Student: How does an antibody grip a surface where greasy helical side chains lie among acidic ones, next to loops carrying both kinds of charge? That is the problem posed by this tail assembly chaperone from Caudoviricetes.

The target sequence: MGNVFTLDSVREEVEREFAPVTVDMAEGSVVLRNVLRVPKLRRDKVFKLIDELDAATKDADGKPIPEEDLGFEHMERTAGSAIELIRLVADSDKLAEILCAALEDDVALTLAVFGKWMEVTQPGEAERSQS

The starting antibody Fv: VH: QITLKESGPTLVKPTQTLTLTCTFSGFPFATGVMQISWIRQPPGKALEWLASISGNDRKYNNPSLKSRLTVTKDTSKNQVVLTMTNMDPVDTATYYCARILVGVAFPLFDAIWGQGTLVTVSS VL: DIQMTQSPSSLSTSVGDRVTITCRASQDIYNYLAWYQQKPGKAPKLLIYAASSLQSGVASRFSGSGSGTDFTFTISSLQPEDVATYFCQQNYTYPWTFGQGTKLEIK

In silico complex, binder last:
């Protein structure tokens, strides 16, 4: 096999394919890693949180519960789980805590940040963006 | 890159059991929001959803097929297998597997399809 | 089962024209509706999800609207490469069901 490449060039390709979400703050920029770029022990916890969040948005038959039918208590639980997830995927524990402190008691902002992360990090989105 | 490829026989005789394999790559198949679905399309007709299996092993079957369907996964091989019993000429169709991502906090829905495999059921 | 009724069944129009396709669900599916494009011999390609959200990499001339039971898919200015069959699909409840399709041709 005659292919020679640098680790940095392959790392760049992976970063483009599995793009993160960057949150700019006055204190610095925290990078929320794509789920496939998160170390395995943390990634397993992220998958479990996603399953818990998914189960909470479904009825007993597996049908989605429309957002208008989910109460504020559900929104607060989702926000709490989203903050835990953000800590797991962030590239800096210090900046993650600063971000999470800013999200504390702001359910709408928390869900917006989590939603942005889910939208970007869904498996396979990076592959489609490369075309 | 996400890839999905259907494999299995292209010709099946009536009453036989069809076994199709979906071999996939490019995504972790570990959570309930990630599904592999089987969908078929008879020539010139509408798509029909057959079955789904999620990364956390939840299974859904189209009730109209009266338990003719079994869907299983082998995560060590990145494969999902559809078994459909008692094949009939009306089951002639292109069979697709698709990776489906279902949203957690919104009605996000994303689908990436394999190229499909035509299965003809005749004597 | 939720039946998806799509109209028209076929449509022939000119490049640059506005194309409108409708889809009706037999019961409330909120905004859990997707639109697909399928070219001959190819797998369907997702264009729109959640009734109105454009999938990444899809041209902005495609759009969707509606909620509940009545949905509309629009191509604002038809291009030659848009010749295809278009399907709606509900993902509100199992079994997921599809419209019969609209075959779009250029005069």
């Amino acid at each position: 096999m005659g292919n020679v490449f640098t680790l940095d060039s392959v790392r760049e390709e992976v970063e483009r394919e599995f793009a993160p979400v960057t949150v700019d703050m006055a204190e610095g920029s925290v990078v929320l890693r794509n789920v496939l770029r998160v170390p395995k022990l943390r990634r397993d916890k992220v998958f479990k949180l996603i399953d818990e969040l998914d189960a909470a948005t479904k009825d007993a038959d597996g049908k989605p519960i429309p957002e208008e039918d989910l109460g504020f208590e559900h929104m607060e639980r989702t926000a709490g789980s989203a903050i835990e997830l953000i800590r797991l995927v962030a590239d800096s524990d210090k900046l993650a805590e600063i971000l999470c402190a800013a999200l504390e008691d702001d359910v709408a902002l928390t869900l917006a940040v989590f939603g942005k992360w889910m939208e970007v990090t869904q498996p396979g989105e990076a592959e489609r963006s490369q075309s | 890159q996400i890839t999905l490829k259907e494999s299995g026989p292209t010709l099946v005789k009536p009453t036989q059991t069809l076994t199709l394999t979906c071999t996939f790559s490019g995504f972790p198949f570990a959570t309930g929001v990630m599904q592999i679905s089987w969908i078929r399309q008879p020539p010139g007709k509408a798509l029909e959803w057959l079955a789904s299996i999620s990364g956390n092993d939840r299974k859904y079957n189209n009730p109209s097929l009266k338990s003719r369907l079994t869907v299983t996964k082998d995560t060590s091989k990145n494969q999902v297998v559809l078994t459909m019993t008692n094949m009939d000429p009306v089951d002639t169709a292109t069979y697709y597997c698709a990776r489906i991502l279902v949203g957690v906090a919104f009605p996000l829905f994303d689908a990436i399809w394999g190229q499909g495999t035509l299965v003809t059921v005749s004597s | 089962d939720i039946q998806m009724t799509q109209s028209p069944s076929s449509l022939s129009t000119s490049v640059g024209d506005r194309v409108t396709i409708t889809c009706r669900a037999s019961q409330d599916i909120y905004n859990y509706l997707a639109w697909y494009q399928q070219k001959p011999g190819k797998a369907p390609k997702l264009l729109i999800y959640a009734a109105s959200s454009l999938q990444s990499g899809v041209a902005s001339r495609f759009s969707g609207s509606g909620s509940g039971t009545d949905f509309t898919f629009t191509i604002s200015s038809l291009q030659p490469e848009d010749v295809a069959t278009y399907f709606c699909q509900q993902n509100y409840t199992y079994p997921w069901t599809f419209g019969q399709g609209t075959k779009l041709e250029i005069k």

Tutor: It has to cover nonpolar surface without cutting charged groups off from water or a partner. All structures and binding effects here come from a model's view of the interface, and none is measured. H: and L: mark the antibody's heavy and light chains, each numbered sequentially, and target residues have no prefix. Each design is built on and compared with the baseline, the best design so far.

Student: What does H:A105L do, in CDR-H3?

Tutor: Predicted affinity is about unchanged. Alanine rests against F114, whereas leucine meets T57, T78 and L111, and H:I2 picks up P123. This looks like an even trade, and the start remains the baseline.

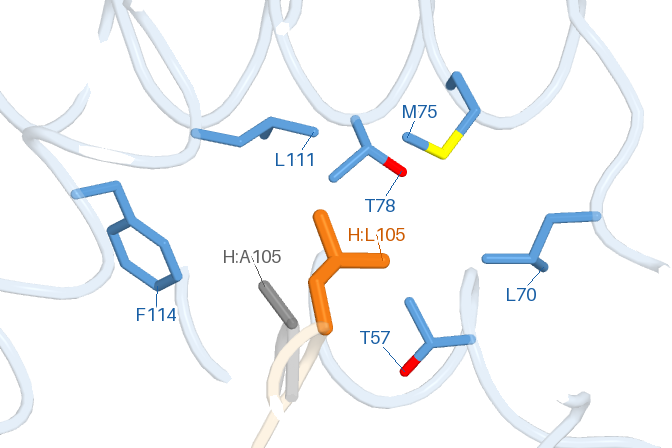
H:A105L near T57, T78, L111 and F114, with the old side chain gray, the new one orange and target residues blue. Throughout, dashed lines are the polar contacts of just the one model drawn; the description keeps to bonds found in a majority of the models.

Student: What about H:L108V, L:Y32A and L:T93I together?

Tutor: That design is predicted to bind worse and is set aside. In the baseline, L:Y32 in CDR-L1 lies against P64 and L:T93 in CDR-L3 against K63, while H:L108 in CDR-H3 has no consistent partner. Losing a ring against proline could be costly, but the variant cannot be placed reliably and no substitution is isolated.

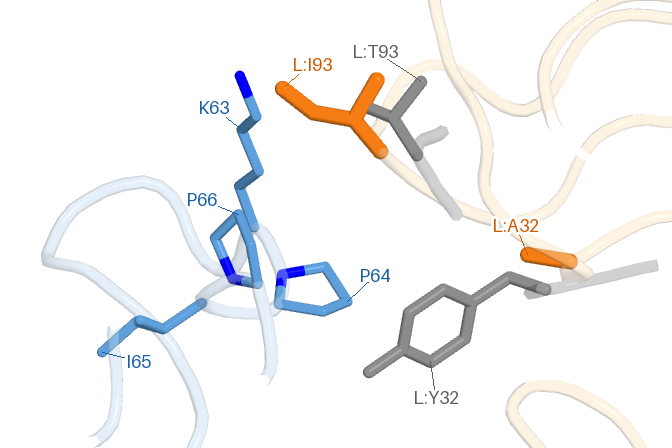
L:T93I and L:Y32A beside target residues K63, P64, I65 and P66.

Student: And H:P28L with H:L101F?

Tutor: Predicted affinity rises sharply, and both enter the baseline. In CDR-H1, leucine covers L36 and F47, as proline does. In CDR-H3, phenylalanine keeps the Q122 contact and adds M118, whose flexible, sulfur-containing side chain suits an aromatic ring. H:N56 also gains a hydrogen bond to D51. Fuller nonpolar packing is a plausible cause, though the credit belongs to the pair.

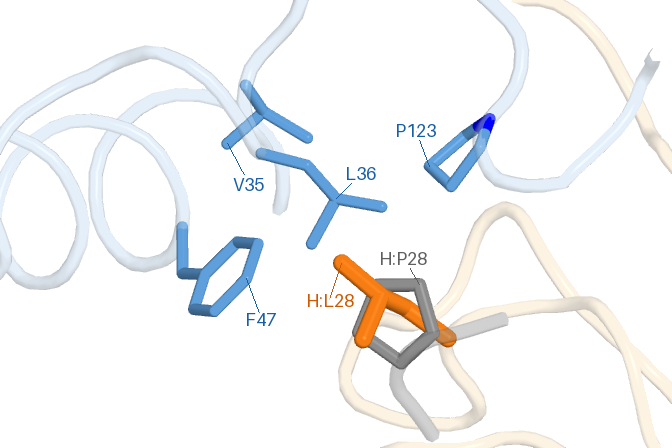
H:P28L with target residues V35, L36, F47 and P123.

Student: How do H:G26P, H:I112P and L:Y92P fare?

Tutor: The design is predicted to bind far worse, so the baseline stands. Beforehand, H:G26 in CDR-H1 grazes P123 and G124, H:I112 in CDR-H3 leans on R128, and L:Y92 in CDR-L3 covers K63 and P64. Afterwards, no dependable complex emerges. Proline restricts the backbone and removes its amide hydrogen, so any of these might distort a loop.

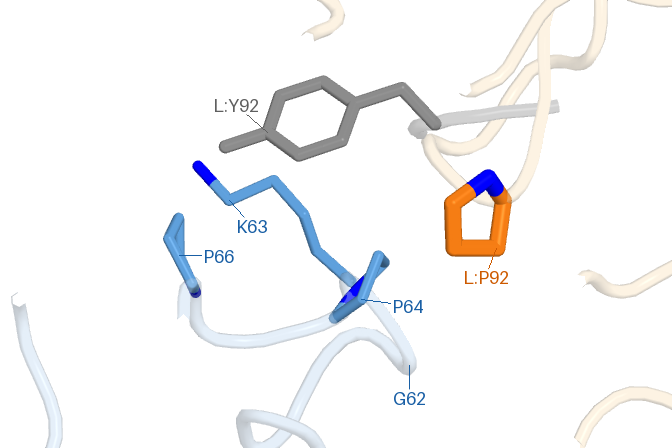
L:Y92P laid onto the baseline pose, near G62, K63, P64 and P66.

Student: What happens with L:Y92L alone?

Tutor: Predicted binding holds level, and the tyrosine stays. Leucine makes the same contacts with K63 and P64, while H:F101 gains P123. Apparently an aliphatic group can stand in for the ring against proline and lysine's hydrocarbon stem.

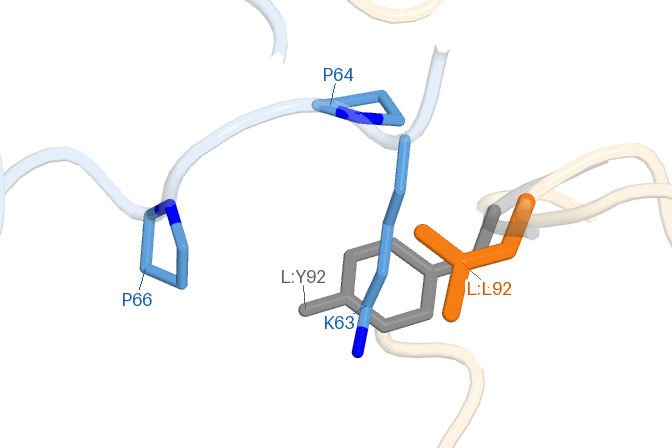
L:Y92L beside target residues K63, P64 and P66.

Student: How about H:G32Y plus H:V104L?

Tutor: Predicted affinity falls steeply, and neither is kept. In the baseline, the backbone of H:G32 in CDR-H1 hydrogen-bonds to D51, and H:V104 in CDR-H3 sits among L53, D54, F114 and M118. Both substitutions add bulk, so crowding is possible, but the variant's placement is too uncertain to confirm it.

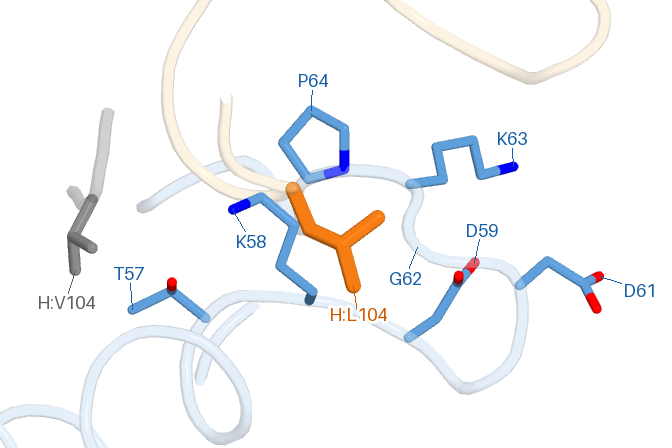
H:V104L laid onto the baseline pose, with target residues including T57, K58, K63 and P64.

Student: What does H:L28D do?

Tutor: It is predicted to bind far worse, so leucine stays. No trustworthy pose remains, but the likely reason is simple: leucine lies on L36 and F47, and a carboxylate there would give up water without finding a polar partner.

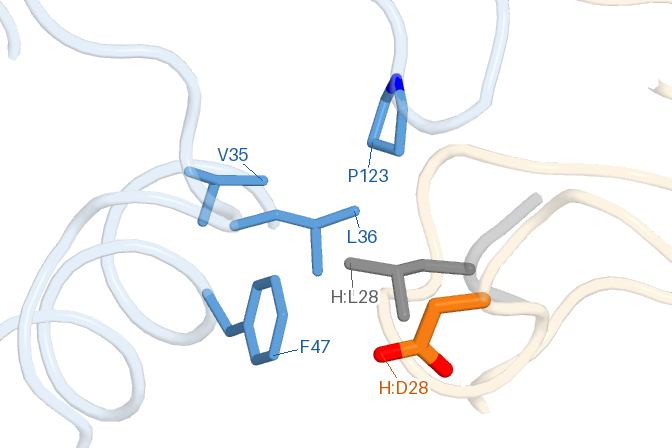
H:L28D laid onto the baseline pose, near V35, L36, F47 and P123.

Student: And H:V104A, H:A111Y and L:T93W?

Tutor: There is little change in predicted affinity, and the baseline is retained. H:A104 loses valine's packing, and H:Y111, also in CDR-H3, loses alanine's backbone hydrogen bond to R128. L:W93 keeps K63 and adds G62. The antibody shifts, so H:F106 gains I50 and M118, while H:F101 leaves M118 and Q122 and H:N56 leaves D51. The new contacts may offset the lost ones.

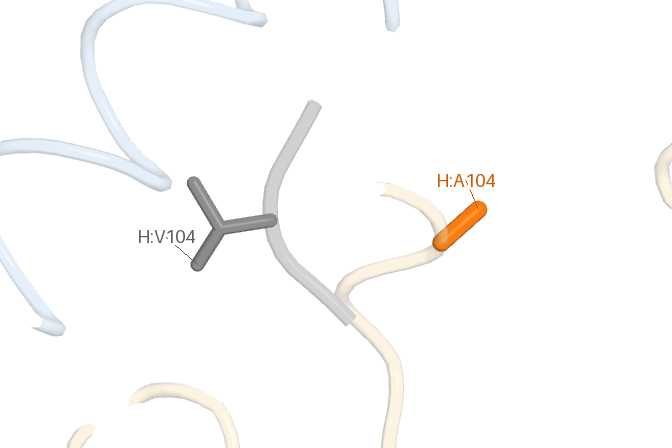
H:V104A with the old binder laid onto the new pose, where no target residue is close enough to draw.

Student: What about L:Y92S?

Tutor: Predicted affinity drops a long way, and serine is rejected. Tyrosine covers K63 and P64, whereas the serine design has no well-defined placement. Since leucine is tolerated, this position probably needs a sizeable nonpolar surface more than a hydroxyl.

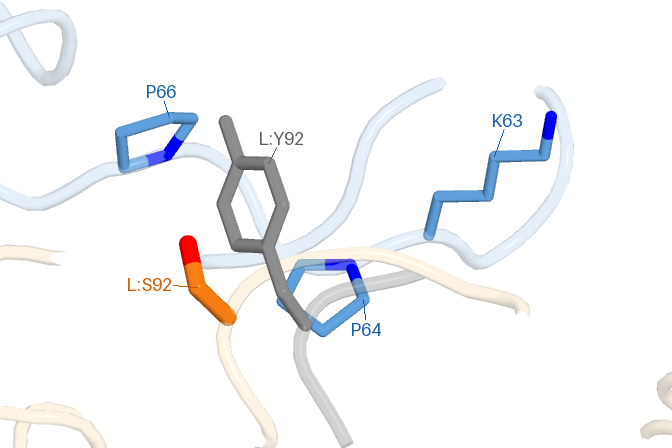
L:Y92S with target residues K63, P64 and P66.

Student: How does H:F106E fare?

Tutor: This design is predicted to bind far worse and is dropped. The CDR-H3 phenylalanine lies against L111 and G115, while glutamate finds no lasting contact. Glycine leaves a flat spot on the helix that plausibly suits a ring better than a charge. New contacts from H:L28 to V35 and H:M34 to Q122 do not compensate.

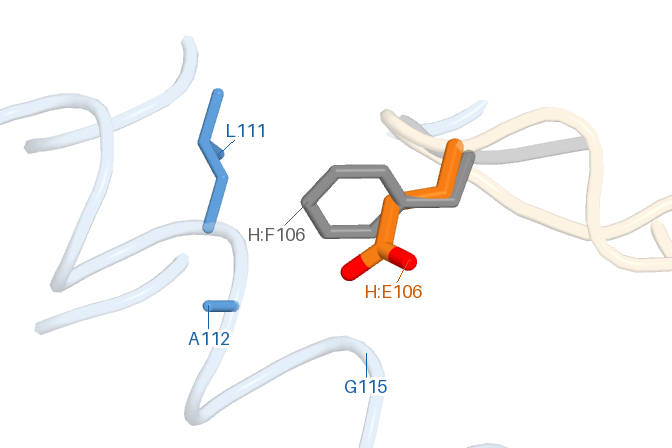
H:F106E near target residues L111, A112 and G115.

Student: What do H:M34I, H:F106Y and L:T93E do together?

Tutor: Predicted affinity rises, and all three join the baseline. L:E93 keeps threonine's contact with K63 and adds a salt bridge to it. In CDR-H1, H:M34 brushes Q122 and P123, and isoleucine only Q122. H:Y106 skims E67, A112 and G115, replacing firmer packing on L111 and G115. The charge pair is an appealing explanation, but it is not isolated.

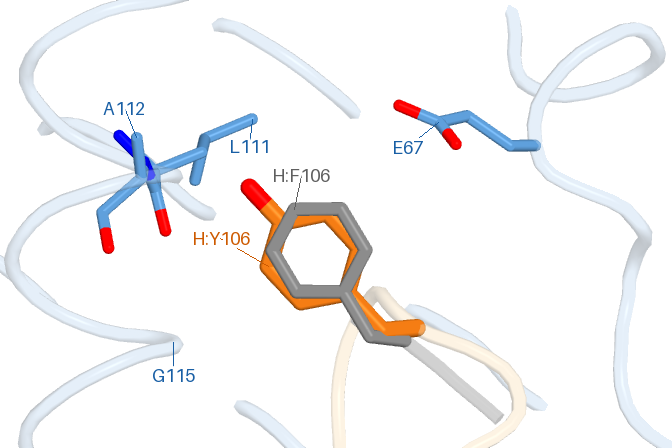
H:F106Y with target residues E67, L111, A112 and G115.

Student: And H:N56R, H:Y60N and L:E93V?

Tutor: The combination is predicted to bind worse and is not carried forward. In CDR-H2, H:R56 adds a salt bridge to the existing D51 contact, while H:N60 loses tyrosine's faint touch on D61. L:V93 still meets K63 but cannot pair with its charge. Elsewhere, H:R58 bridges to D54, H:Q1 gains a backbone hydrogen bond to E17, and H:Y106 settles against A112. With such gains, the contacts do not readily explain the decline, though the lost K63 bridge may contribute.

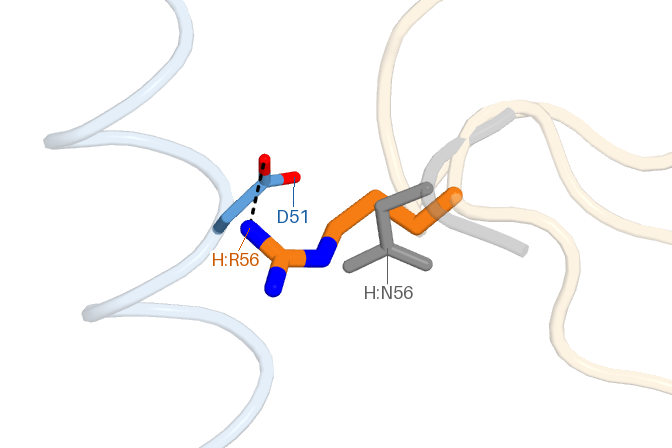
H:N56R beside target residue D51.

Student: What about H:A30M, L:Y92E and L:Y94H?

Tutor: A large fall in predicted affinity leaves the baseline in place. There, H:A30 in CDR-H1 touches F47, L:Y92 covers K63, P64 and P66, and its CDR-L3 neighbour L:Y94 grazes D61 and G62. The variant gives no reliable contacts to compare. Glutamate would go against the apparent nonpolar preference at L:92, but the other substitutions could also matter.

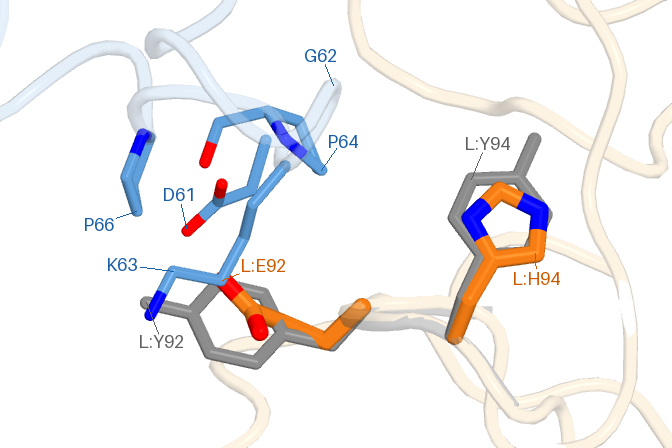
L:Y92E and L:Y94H laid onto the baseline pose, near D61, G62, K63, P64 and P66.

Student: What does H:G103F do?

Tutor: It is predicted to bind better and becomes the baseline. This CDR-H3 glycine hardly reaches K58, whereas phenylalanine nestles among L53, D54, F114 and M118. H:V104 gives up L53, D54 and F114 and moves to K58 and P64, and H:F101 gains P123. The ring probably fills the space between the helices more fully, leaving valine to cover the adjacent loop.

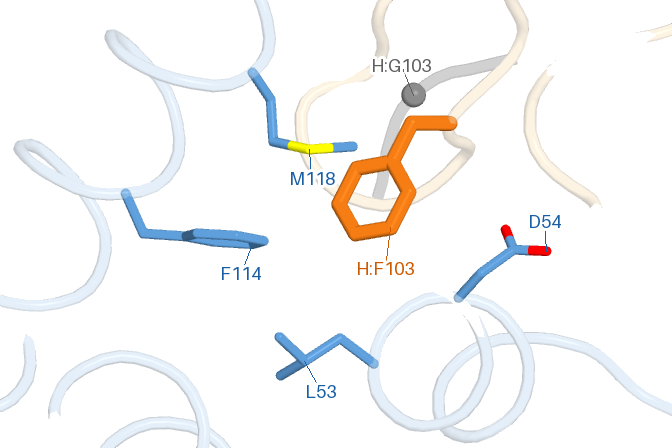
H:G103F with target residues L53, D54, F114 and M118.

Student: Which design ranks highest overall?

Tutor: That one, which is predicted to bind far better than the start. It carries H:P28L, H:M34I, H:L101F, H:G103F, H:F106Y and L:T93E.

Its sequence: VH: QITLKESGPTLVKPTQTLTLTCTFSGFLFATGVIQISWIRQPPGKALEWLASISGNDRKYNNPSLKSRLTVTKDTSKNQVVLTMTNMDPVDTATYYCARIFVFVAYPLFDAIWGQGTLVTVSS VL: DIQMTQSPSSLSTSVGDRVTITCRASQDIYNYLAWYQQKPGKAPKLLIYAASSLQSGVASRFSGSGSGTDFTFTISSLQPEDVATYFCQQNYEYPWTFGQGTKLEIK

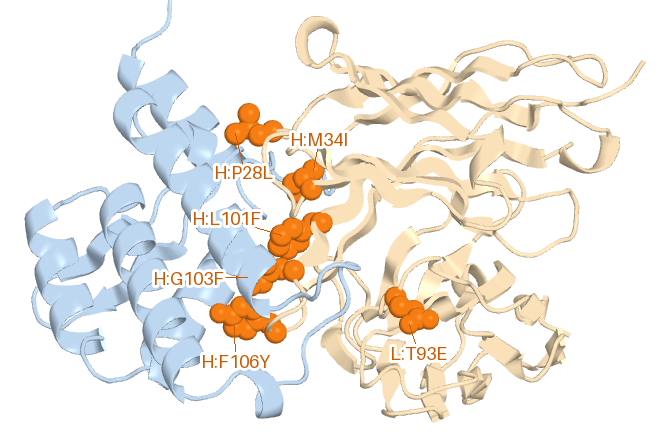
The whole final complex, with the target pale blue, the binder pale orange and side chains that differ from the start as orange spheres.

Student: So what does this target want from a binder?

Tutor: The predictions favor nonpolar cover for its helices: H:L28 on L36 and F47, H:F101 on M118, H:F103 against L53 and F114, and a ring at H:106. In the final model, H:Y106 lies on L111, F114 and G115 and hydrogen-bonds to the backbone there. On the target loop holding K63 and P64, they favor tyrosine or leucine at L:92.

Around that core, the best model pairs L:E93 with K63, H:R99 with E125 and H:D110 with R128, while H:N56 and the H:G32 backbone hydrogen-bond to D51. None of these is tested alone, and extra salt bridges do not guarantee higher predicted affinity.

The clearest things to avoid are acids at H:28 or H:106 and serine at L:92. The added loop prolines, and extra bulk at H:32 and H:104, are also disfavored, though only as combinations.